The site on this YozE family protein from Geobacillus poses a problem of mixed chemistry. Aromatic and aliphatic side chains lie among arginines on its helices, beside a loop carrying histidine and acidic residues. A binder has to cover the nonpolar surface without leaving the neighboring charges short of partners or water.

Target sequence: MARSFYRYLLRFRHGCEEDPIVRFANGAYDDHSFPKGSADYEELSGYLEVHSDYLESMVLFDELWEQFLHEA

Starting antibody Fv: VH: QVQLQQSGPGLVKPSQTLSLTCGISGDSVSSSGFEWNWLRQSPSRGLEWLGRTFYDDGWLNDYAVSMKSRITINPDTSRNQFSLQLNSVTPEDTAVYYCARHLLGSSLEPSDEGFVWGRGTLVTVSS VL: QSVLTQPPSASGTPGQRVTISCSGSSSNIGRFGVNWYQQVPGKPPKLLIYYNSKRPSGVSDRFSGSKSGTSASLAISGLQSEDEADYYCEALDSISVSTVFGGGTKLTVL

A model of the two together, with the target as the first chain:
Amino acid sequence: MARSFYRYLLRFRHGCEEDPIVRFANGAYDDHSFPKGSADYEELSGYLEVHSDYLESMVLFDELWEQFLHEA
Amino acid sequence: QVQLQQSGPGLVKPSQTLSLTCGISGDSVSSSGFEWNWLRQSPSRGLEWLGRTFYDDGWLNDYAVSMKSRITINPDTSRNQFSLQLNSVTPEDTAVYYCARHLLGSSLEPSDEGFVWGRGTLVTVSS
Amino acid sequence: QSVLTQPPSASGTPGQRVTISCSGSSSNIGRFGVNWYQQVPGKPPKLLIYYNSKRPSGVSDRFSGSKSGTSASLAISGLQSEDEADYYCEALDSISVSTVFGGGTKLTVL
């Protein structure tokens, strides 16, 4: 199965909700419209700029995206 | 209260596969909200996280980078357990192996935070 | 080599305050909460502190934790002989997608 940013993000659901990454992961999990199969930066960033009250900032998304690209 | 019961041989020869099983009572291995982990500890290396399995809209696995080529962790829902297989062991794999539950997501109960550990199993790798 | 760096040992006398440091990076401590575990010989580790500074039920308020940037600290005040144990810090790491630990600190109560 191809990697998706959502599958990478799911691994961070399981921590304290005080962490912005945990809130982002749980928000995306609960968001039925989130593009869960995507590995496309423009699709994900475009969606998150309009459709996310659970993402603290686009800087957070961009940092996680860079780490997703480097995942072994 | 969840309890973890480990089983498996305590002596393994070099180049063979180390196999351990962790039985779960008081919870389900497929329960949303928890991840199921293997860790180990030796005097020379301290505590090492080896990997985890969990069910969250499908089964997911994560493995330590150092272990990815040799490790498999499998859930068994029918027996309510999860296993560790570590291939091609050497004496450096001698350690106390722990299975452990970790909370997925937030909890209102602080006692659910962190790892809930099994008793540990000493595995010696020796010829 | 542990991902998180702790001093290998620490010591103090009864009644003193001791601190144990834990250094990481932006992908772990800089981004996720830090847990601390106490391990008495022959037993599995026991959670002392979660999410940087919070204590589970039953853990003495002599134990406190803090985090600044990519470093965390465990403090033990009113040191007692029963505090003699190994102490480990732990956090998630977003690059390796794993749980990472410090190398452990052996605390001796003199």
């Amino acid at each position: 199965m191809a990697r998706s940013f959502y599958r990478y993000l799911l691994r961070f659901r399981h921590g304290c909700e005080e962490d912005p990454i945990v809130r982002f992961a749980n928000g995306a999990y609960d968001d039925h419209s989130f593009p869960k199969g995507s590995a496309d930066y423009e699709e994900l960033s475009g969606y998150l700029e309009v459709h996310s009250d659970y993402l603290e900032s686009m800087v957070l998304f961009d940092e996680l995206w860079e780490q997703f690209l480097h995942e072994a | 209260q969840v309890q973890l019961q480990q089983s498996g041989p305590g002596l393994v020869k070099p180049s063979q596969t180390l196999s351990l099983t962790c039985g779960i009572s008081g919870d389900s291995v497929s329960s949303s909200g928890f991840e199921w982990n293997w860790l180990r500890q030796s005097p020379s290396r301290g505590l090492e996280w080896l990997g985890r399995t969990f069910y969250d809209d499908g089964w997911l696995n994560d493995y330590a980078v150092s272990m990815k080529s040799r490790i498999t962790i499998n859930p068994d829902t029918s027996r309510n357990q999860f296993s560790l297989q570590l291939n091609s062991v050497t004496p450096e794999d001698t350690a106390v192996y722990y299975c452990a539950r970790h909370l997925l997501g937030s909890s209102l109960e602080p006692s659910d935070e962190g790892f809930v550990w099994g008793r540990g199993t000493l595995v010696t790798v020796s010829s | 080599q542990s991902v998180l760096t702790q001093p290998p040992s620490a010591s103090g006398t009864p009644g003193q305050r001791v601190t144990i440091s834990c250094s990481g990076s932006s992908s772990n401590i800089g981004r996720f909460g830090v847990n601390w575990y106490q391990q008495v010989p022959g037993k599995p580790p026991k959670l002392l502190i979660y999410y940087n500074s919070k204590r589970p039920s039953g853990v003495s308020d002599r134990f406190s934790g803090s985090k600044s940037g990519t470093s965390a600290s465990l403090a033990i005040s009113g040191l007692q002989s029963e505090d003699e144990a190994d102490y480990y810090c732990e956090a998630l790491d977003s690059i390796s997608v794993s749980t990472v630990f410090g190398g452990g600190t052996k605390l001796t109560v003199l």

All structures and binding effects here are predictions, and none of these binders has been made or assayed. H: and L: mark heavy- and light-chain residues, and unprefixed residues belong to the target. Numbering is sequential along each chain. Each trial starts from the baseline, the best design so far.

At the start, the heavy chain faces R7, L10, R11, R13 and H14, while the light chain covers Y8, F12, I21 and the acidic E18 and D19.

In the first trial, H:E35D + L:Y51V + L:S94Q ranks about level with the baseline and is not kept. The pose shifts. The shorter acid in CDR-H1 loses its slight contact with H14, and valine in CDR-L2 retains C16 but gives up tyrosine's hydrogen bonds to E18 and D19. Glutamine in CDR-L3 lets go of Y8 and reaches I21, so gains may offset losses.

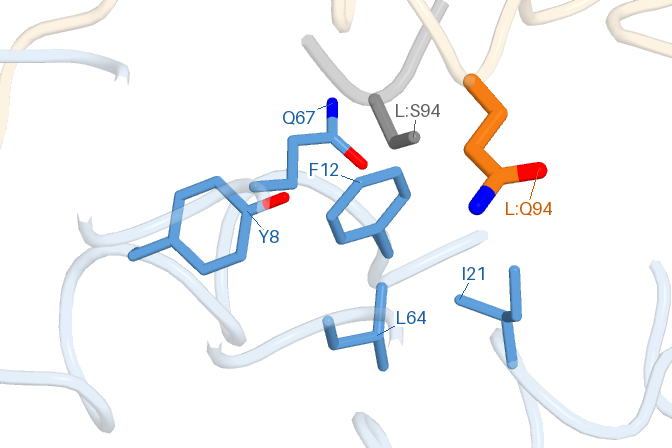
L:S94Q near Y8, F12, I21 and Q67, with the old side chain gray, the new one orange and target residues blue. These views use one predicted model apiece and draw its polar contacts as dashes; the description keeps to bonds found in a majority of the models.

H:L60F + H:L103F + H:G105L + L:Y51S ranks lower. The model cannot place this variant reliably. In the baseline, H:G105 in CDR-H3 makes a backbone hydrogen bond with R13, and L:Y51 lies against the acidic loop. Added heavy-chain bulk or the missing tyrosine ring could be responsible.

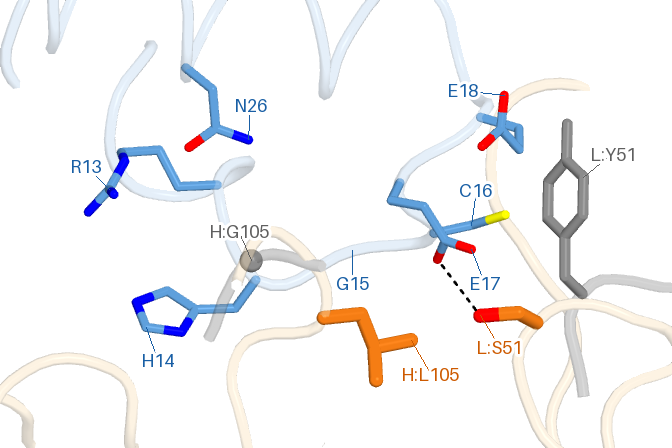
L:Y51S and H:G105L beside the target stretch from R13 to E18.

With H:S32D + H:R52L + H:L60K + L:D93H, the modelled interaction gets weaker. No dependable pose emerges. Of the original residues, only H:L60 in CDR-H2 makes substantial contact, against R7 and L10. Lysine there would bring positive charge near arginine, a plausible but unisolated cost.

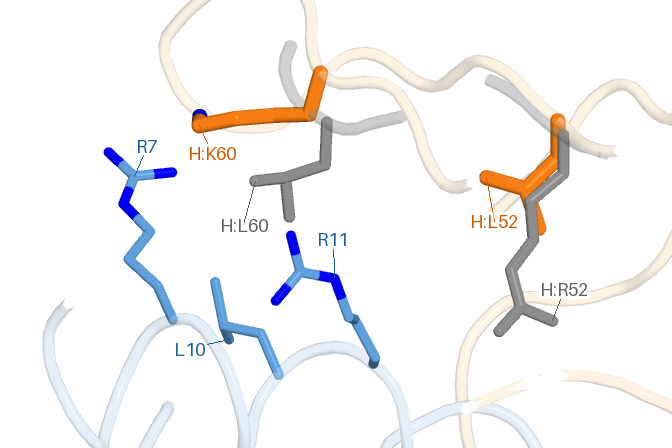
H:L60K and H:R52L near R7, L10 and R11, overlaid on the baseline pose.

H:L103V + L:F32Y is expected to hurt. H:L103 only grazes H14, whereas L:F32 in CDR-L1 rests on F12 and I21. A hydroxyl could be awkward in that nonpolar contact, though the variant's placement is too uncertain to tell.

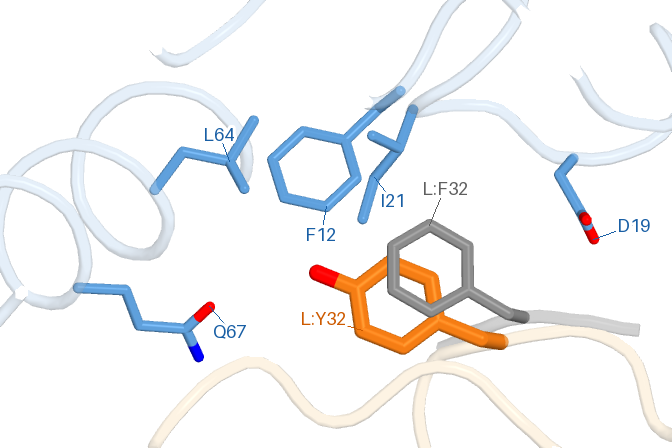
L:F32Y near F12, D19 and I21, overlaid on the baseline pose.

The combination H:D56L + L:S27Q + L:R31H + L:L92W ranks lower. It removes the charges behind the salt bridges from H:D56 in CDR-H2 to R13 and from L:R31 in CDR-L1 to E63. It also puts a large ring where L:L92 skims F12 and H14. Without a trustworthy pose, these effects cannot be separated.

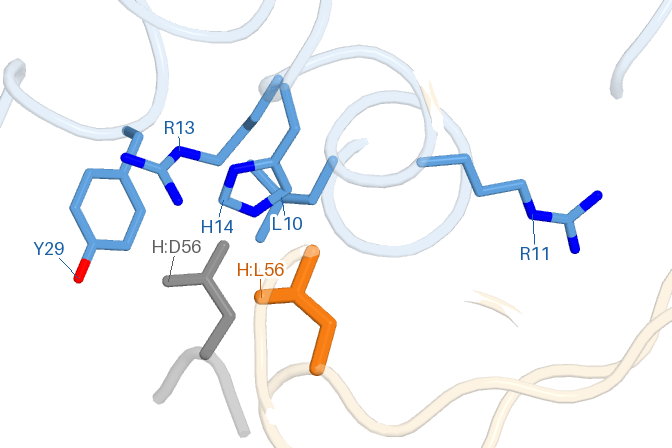
H:D56L among L10, R11, R13, H14 and Y29.

With H:L104G + L:S94T, the modelled interaction gets stronger, and this becomes the baseline. Threonine keeps serine's backbone hydrogen bond to Y8 and its contact with F12, while packing against Q67 in place of a hydrogen bond. Glycine in CDR-H3 gives up leucine's packing on H14, and H:E35 now lies against that histidine. H:D57 also gains a salt bridge to K36. The extra methyl, the freed space or both may contribute.

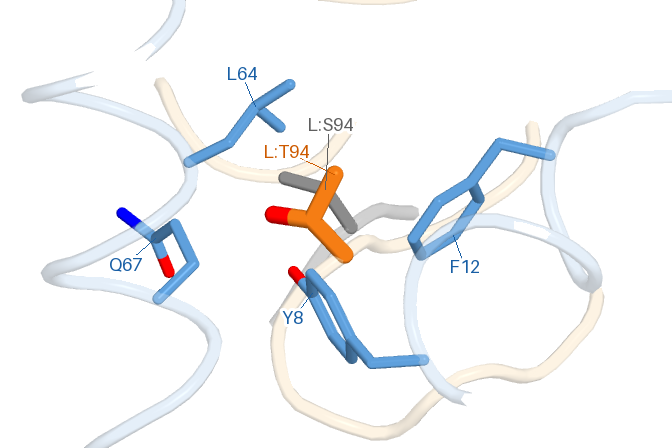
L:S94T beside Y8, F12, L64 and Q67.

H:G33T + L:F32R + L:I95L + L:V97Q ranks far lower. Its pose is unresolved. Arginine replaces the ring on F12 and I21, and glutamine replaces the CDR-L3 valine against Y8 and R11. Polar groups on this largely nonpolar surface are a likely burden.

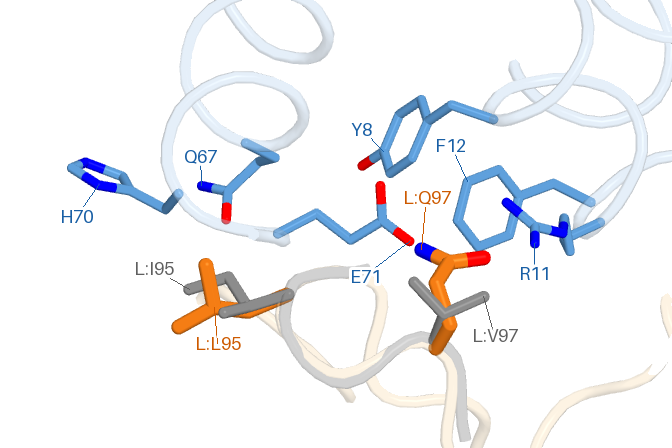
L:V97Q and L:I95L near Y8, R11, F12 and Q67, overlaid on the baseline pose.

H:D56Q + H:W59Q + H:G104Y is predicted to hurt. Glutamine at H:56 settles against L10 and Y29, losing the R13 salt bridge and a hydrogen bond to H14. H:Q59 makes no lasting contact, and the link from H:D57 to K36 disappears. The new tyrosine's hydrogen bond to the L10 backbone apparently does not compensate.

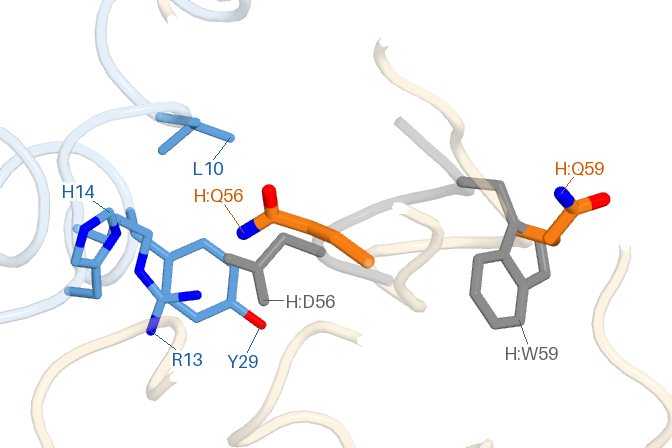
H:D56Q and H:W59Q near L10, R13, H14 and Y29.

For H:D56E + H:G105S, the modelled interaction weakens. Glutamate preserves the bonds to R13 and H14 but no longer packs against R13, and H:D57 again loses K36. Serine only brushes G15. Keeping the charge is not sufficient in this pair, perhaps because the longer acid fits less closely.

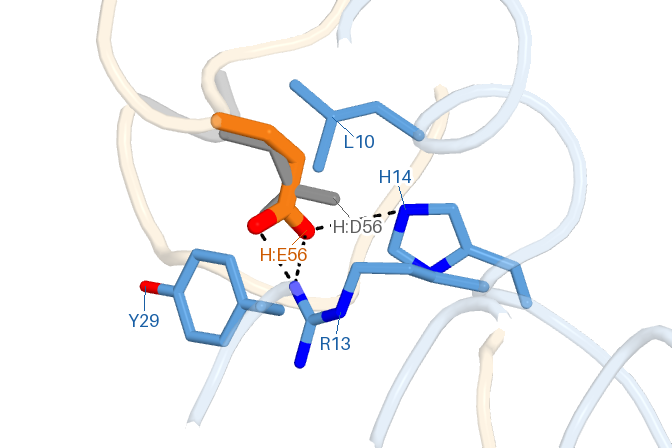
H:D56E beside L10, R13, H14 and Y29.

A much lower rank follows from H:S32V + L:F32Y. The model finds no reliable arrangement. Valine cannot reproduce the hydroxyl hydrogen bond available from H:S32 in CDR-H1 to R13, and tyrosine again adds polarity beside F12 and I21. Both variants with this tyrosine fare poorly, but neither tests it alone.

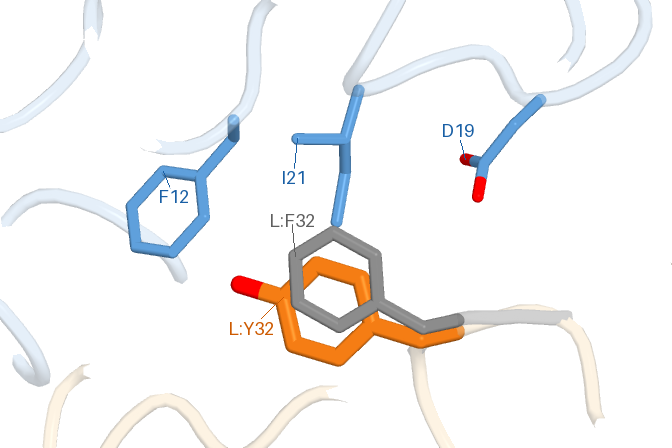
L:F32Y beside F12, D19 and I21, superimposed on the baseline pose.

H:L60K + L:Y51L + L:T94I is expected to hurt considerably. The replacements put a charge next to L10, remove the ring from C16, E18 and D19, and enlarge the side chain facing F12. Any of these might matter, and the predicted complex is too uncertain to distinguish them.

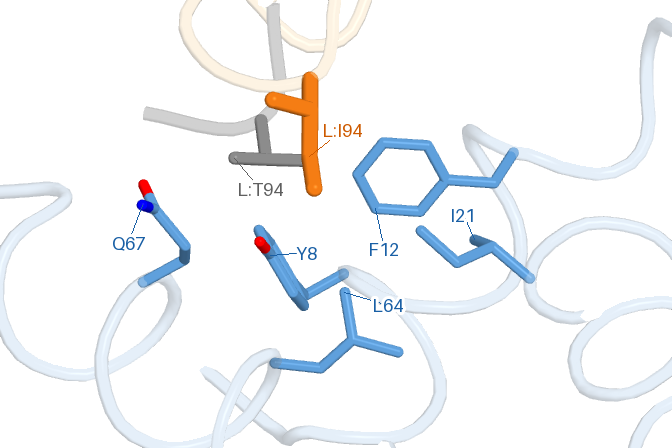
L:T94I among Y8, F12, I21, L64 and Q67.

H:E35S + L:R31N + L:G33H ranks far below the baseline. H:E35 had been hydrogen-bonded to H14, and L:R31 paired with E63. Serine may be too short to reach H14, while histidine may crowd D19 where glycine took little room. No reliable pose confirms either idea.

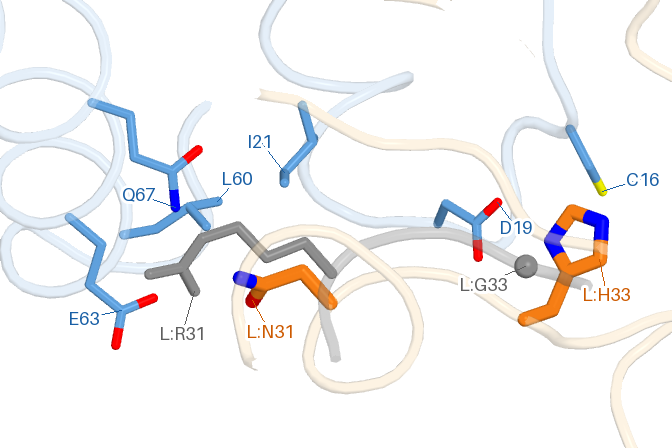
L:R31N and L:G33H near C16, D19, I21 and E63.

With H:D57W + H:G105Q, predicted binding gets weaker. Tryptophan in CDR-H2 covers Y6, R7 and K36 and retains the backbone bond to R7, but forfeits the Y6 hydrogen bond and K36 salt bridge. Glutamine hardly reaches R13, and CDR-L3 loses packing on Q67. Broader coverage seems a poor exchange for these contacts.

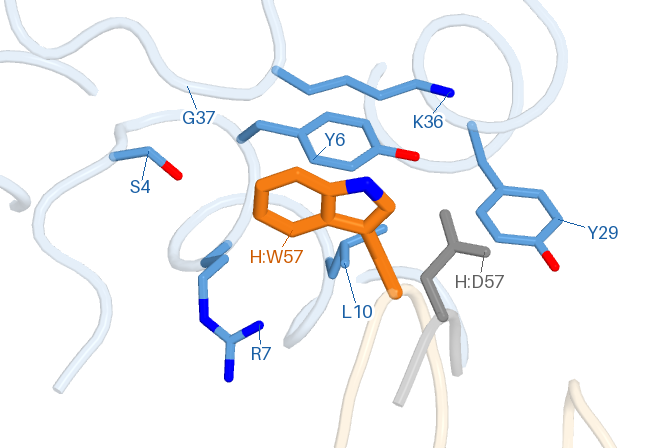
H:D57W beside Y6, R7 and K36.

L:S27E + L:K54L ranks much lower. L:K54 in CDR-L2 had touched C16 and formed a salt bridge with E18, while L:S27 sat just within reach of Q67. Both replacements make the light chain more negative, which may disfavor approach to the acidic loop, although the pose is undetermined.

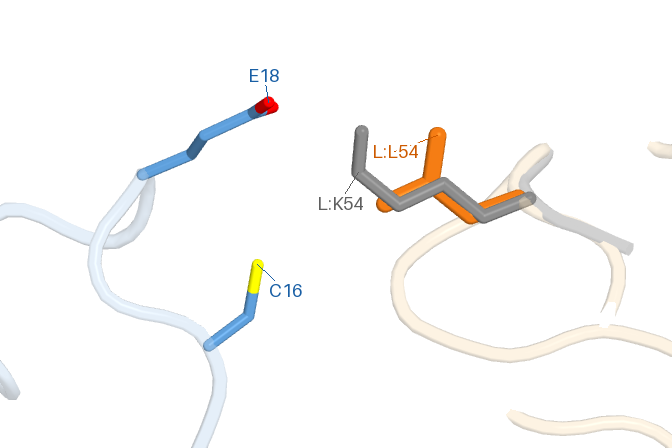
L:K54L near C16 and E18, overlaid on the baseline pose.

The modelled interaction gets far weaker with H:R52D + H:D56A + H:D57I + L:T94V. No convincing placement results. CDR-H2 loses the acids paired with R13 and K36 and undergoes a charge reversal near R11. That seems more disruptive than exchanging a hydroxyl for a methyl beside F12.

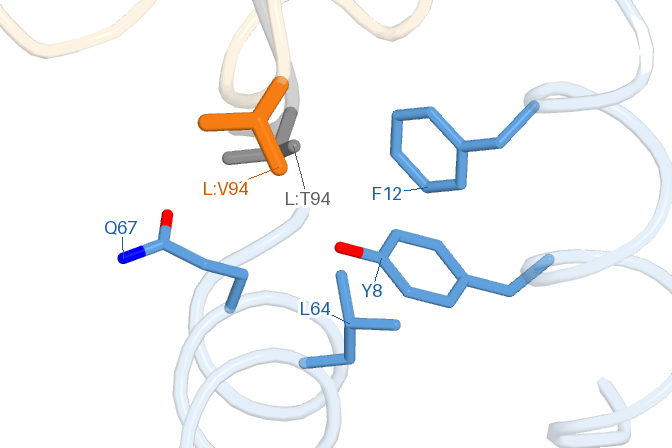
L:T94V near Y8, F12, L64 and Q67.

H:S30T + H:S32T + H:L60I + L:T94V ranks higher and is carried forward. Isoleucine contacts R7 as well as L10, and H:R52 gains a hydrogen bond to the R11 backbone. Valine stays on F12 but releases Y8 and Q67, so L:94 can evidently do without a hydroxyl here. H:T32 loses serine's bond to R13, and H:T30 stays off the target. Better nonpolar fit is plausible, but no single replacement can be credited.

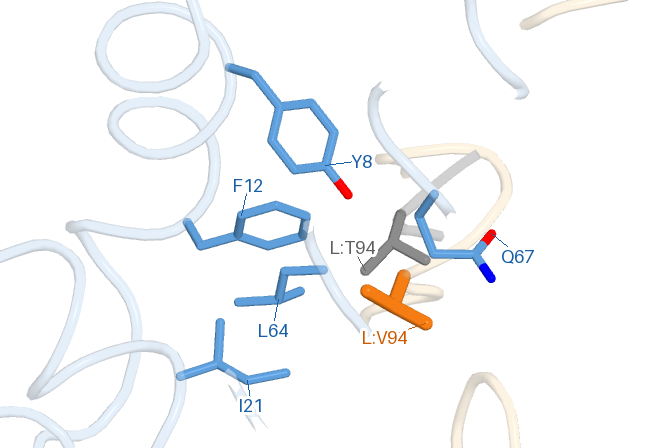
L:T94V among Y8, F12, I21, L64 and Q67.

H:F34L + H:G114L + L:V97I is expected to help and becomes the baseline. Isoleucine adds Y8 to valine's contacts with R11 and F12, suggesting that the extra carbon fills useful space, though H:R52 loses its bond to R11. H:34 in CDR-H1 remains marginal to H14 and H:114 in CDR-H3 has no stable target contact, so contacts do not explain any contribution from them.

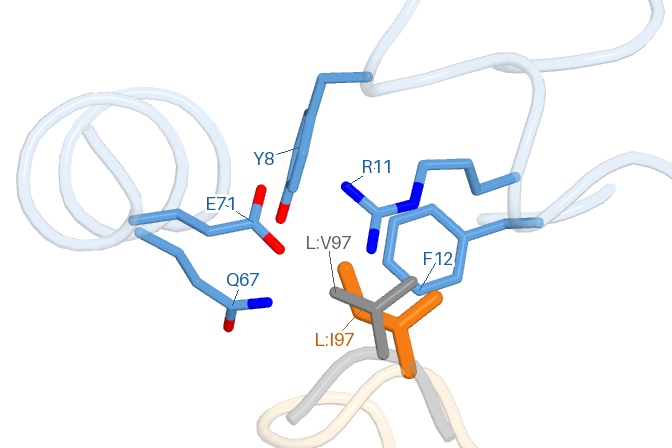
L:V97I beside Y8, R11, F12, Q67 and E71.

With L:R31A + L:G33A, the modelled interaction strengthens, and the pair is kept. L:A33 fits against C16 and makes a backbone hydrogen bond to D19, while neighboring L:F32 extends its contact to V22. H:R52 regains R11. The salt bridges from L:R31 to E63 and L:K54 to E18 both vanish, suggesting that close seating of CDR-L1 can outweigh them.

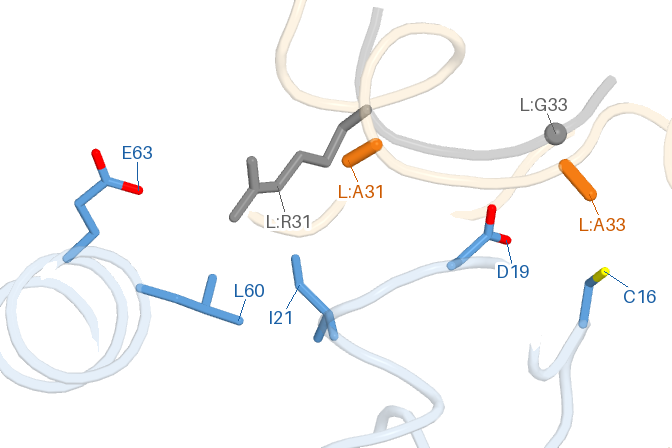
L:R31A and L:G33A near C16, D19, I21 and E63.

This design is the overall best, ranking far above the start with a confidently predicted interface. It carries H:S30T + H:S32T + H:F34L + H:L60I + H:L104G + H:G114L + L:R31A + L:G33A + L:S94V + L:V97I.

Final sequence: VH: QVQLQQSGPGLVKPSQTLSLTCGISGDSVTSTGLEWNWLRQSPSRGLEWLGRTFYDDGWINDYAVSMKSRITINPDTSRNQFSLQLNSVTPEDTAVYYCARHLGGSSLEPSDELFVWGRGTLVTVSS VL: QSVLTQPPSASGTPGQRVTISCSGSSSNIGAFAVNWYQQVPGKPPKLLIYYNSKRPSGVSDRFSGSKSGTSASLAISGLQSEDEADYYCEALDVISISTVFGGGTKLTVL

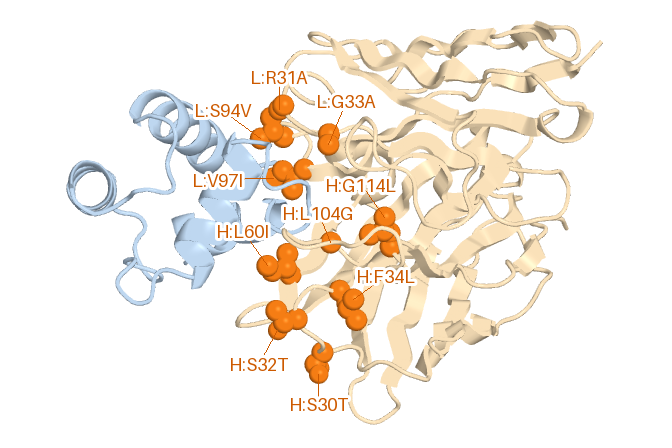
The final complex, with the target pale blue, the binder pale orange and side chains that differ from the start as orange spheres.

The predictions favor a nonpolar light-chain cluster around F12: phenylalanine at L:32, leucine at L:92, valine at L:94 and isoleucine at L:97, together also reaching Y8, I21 and V22. Beside the target's loop, they favor a small residue at L:33 and tyrosine at L:51, against G15 and C16.

On the heavy chain, they favor aspartates at H:56 for R13, H:57 for Y6 and H:62 for R11, with a branched aliphatic residue at H:60 over R7 and L10. H:E35, H:F54 and H:H102 surround H14, and CDR-H3 keeps glycines at H:104 and H:105.

The changes to avoid appear to be removal of the CDR-H2 acids, lysine at H:60, polar groups at L:32 or L:97, and bulk at L:33 or H:105. The salt bridges to E18 and E63 look dispensable. Because replacements were always combined, these preferences remain inferences.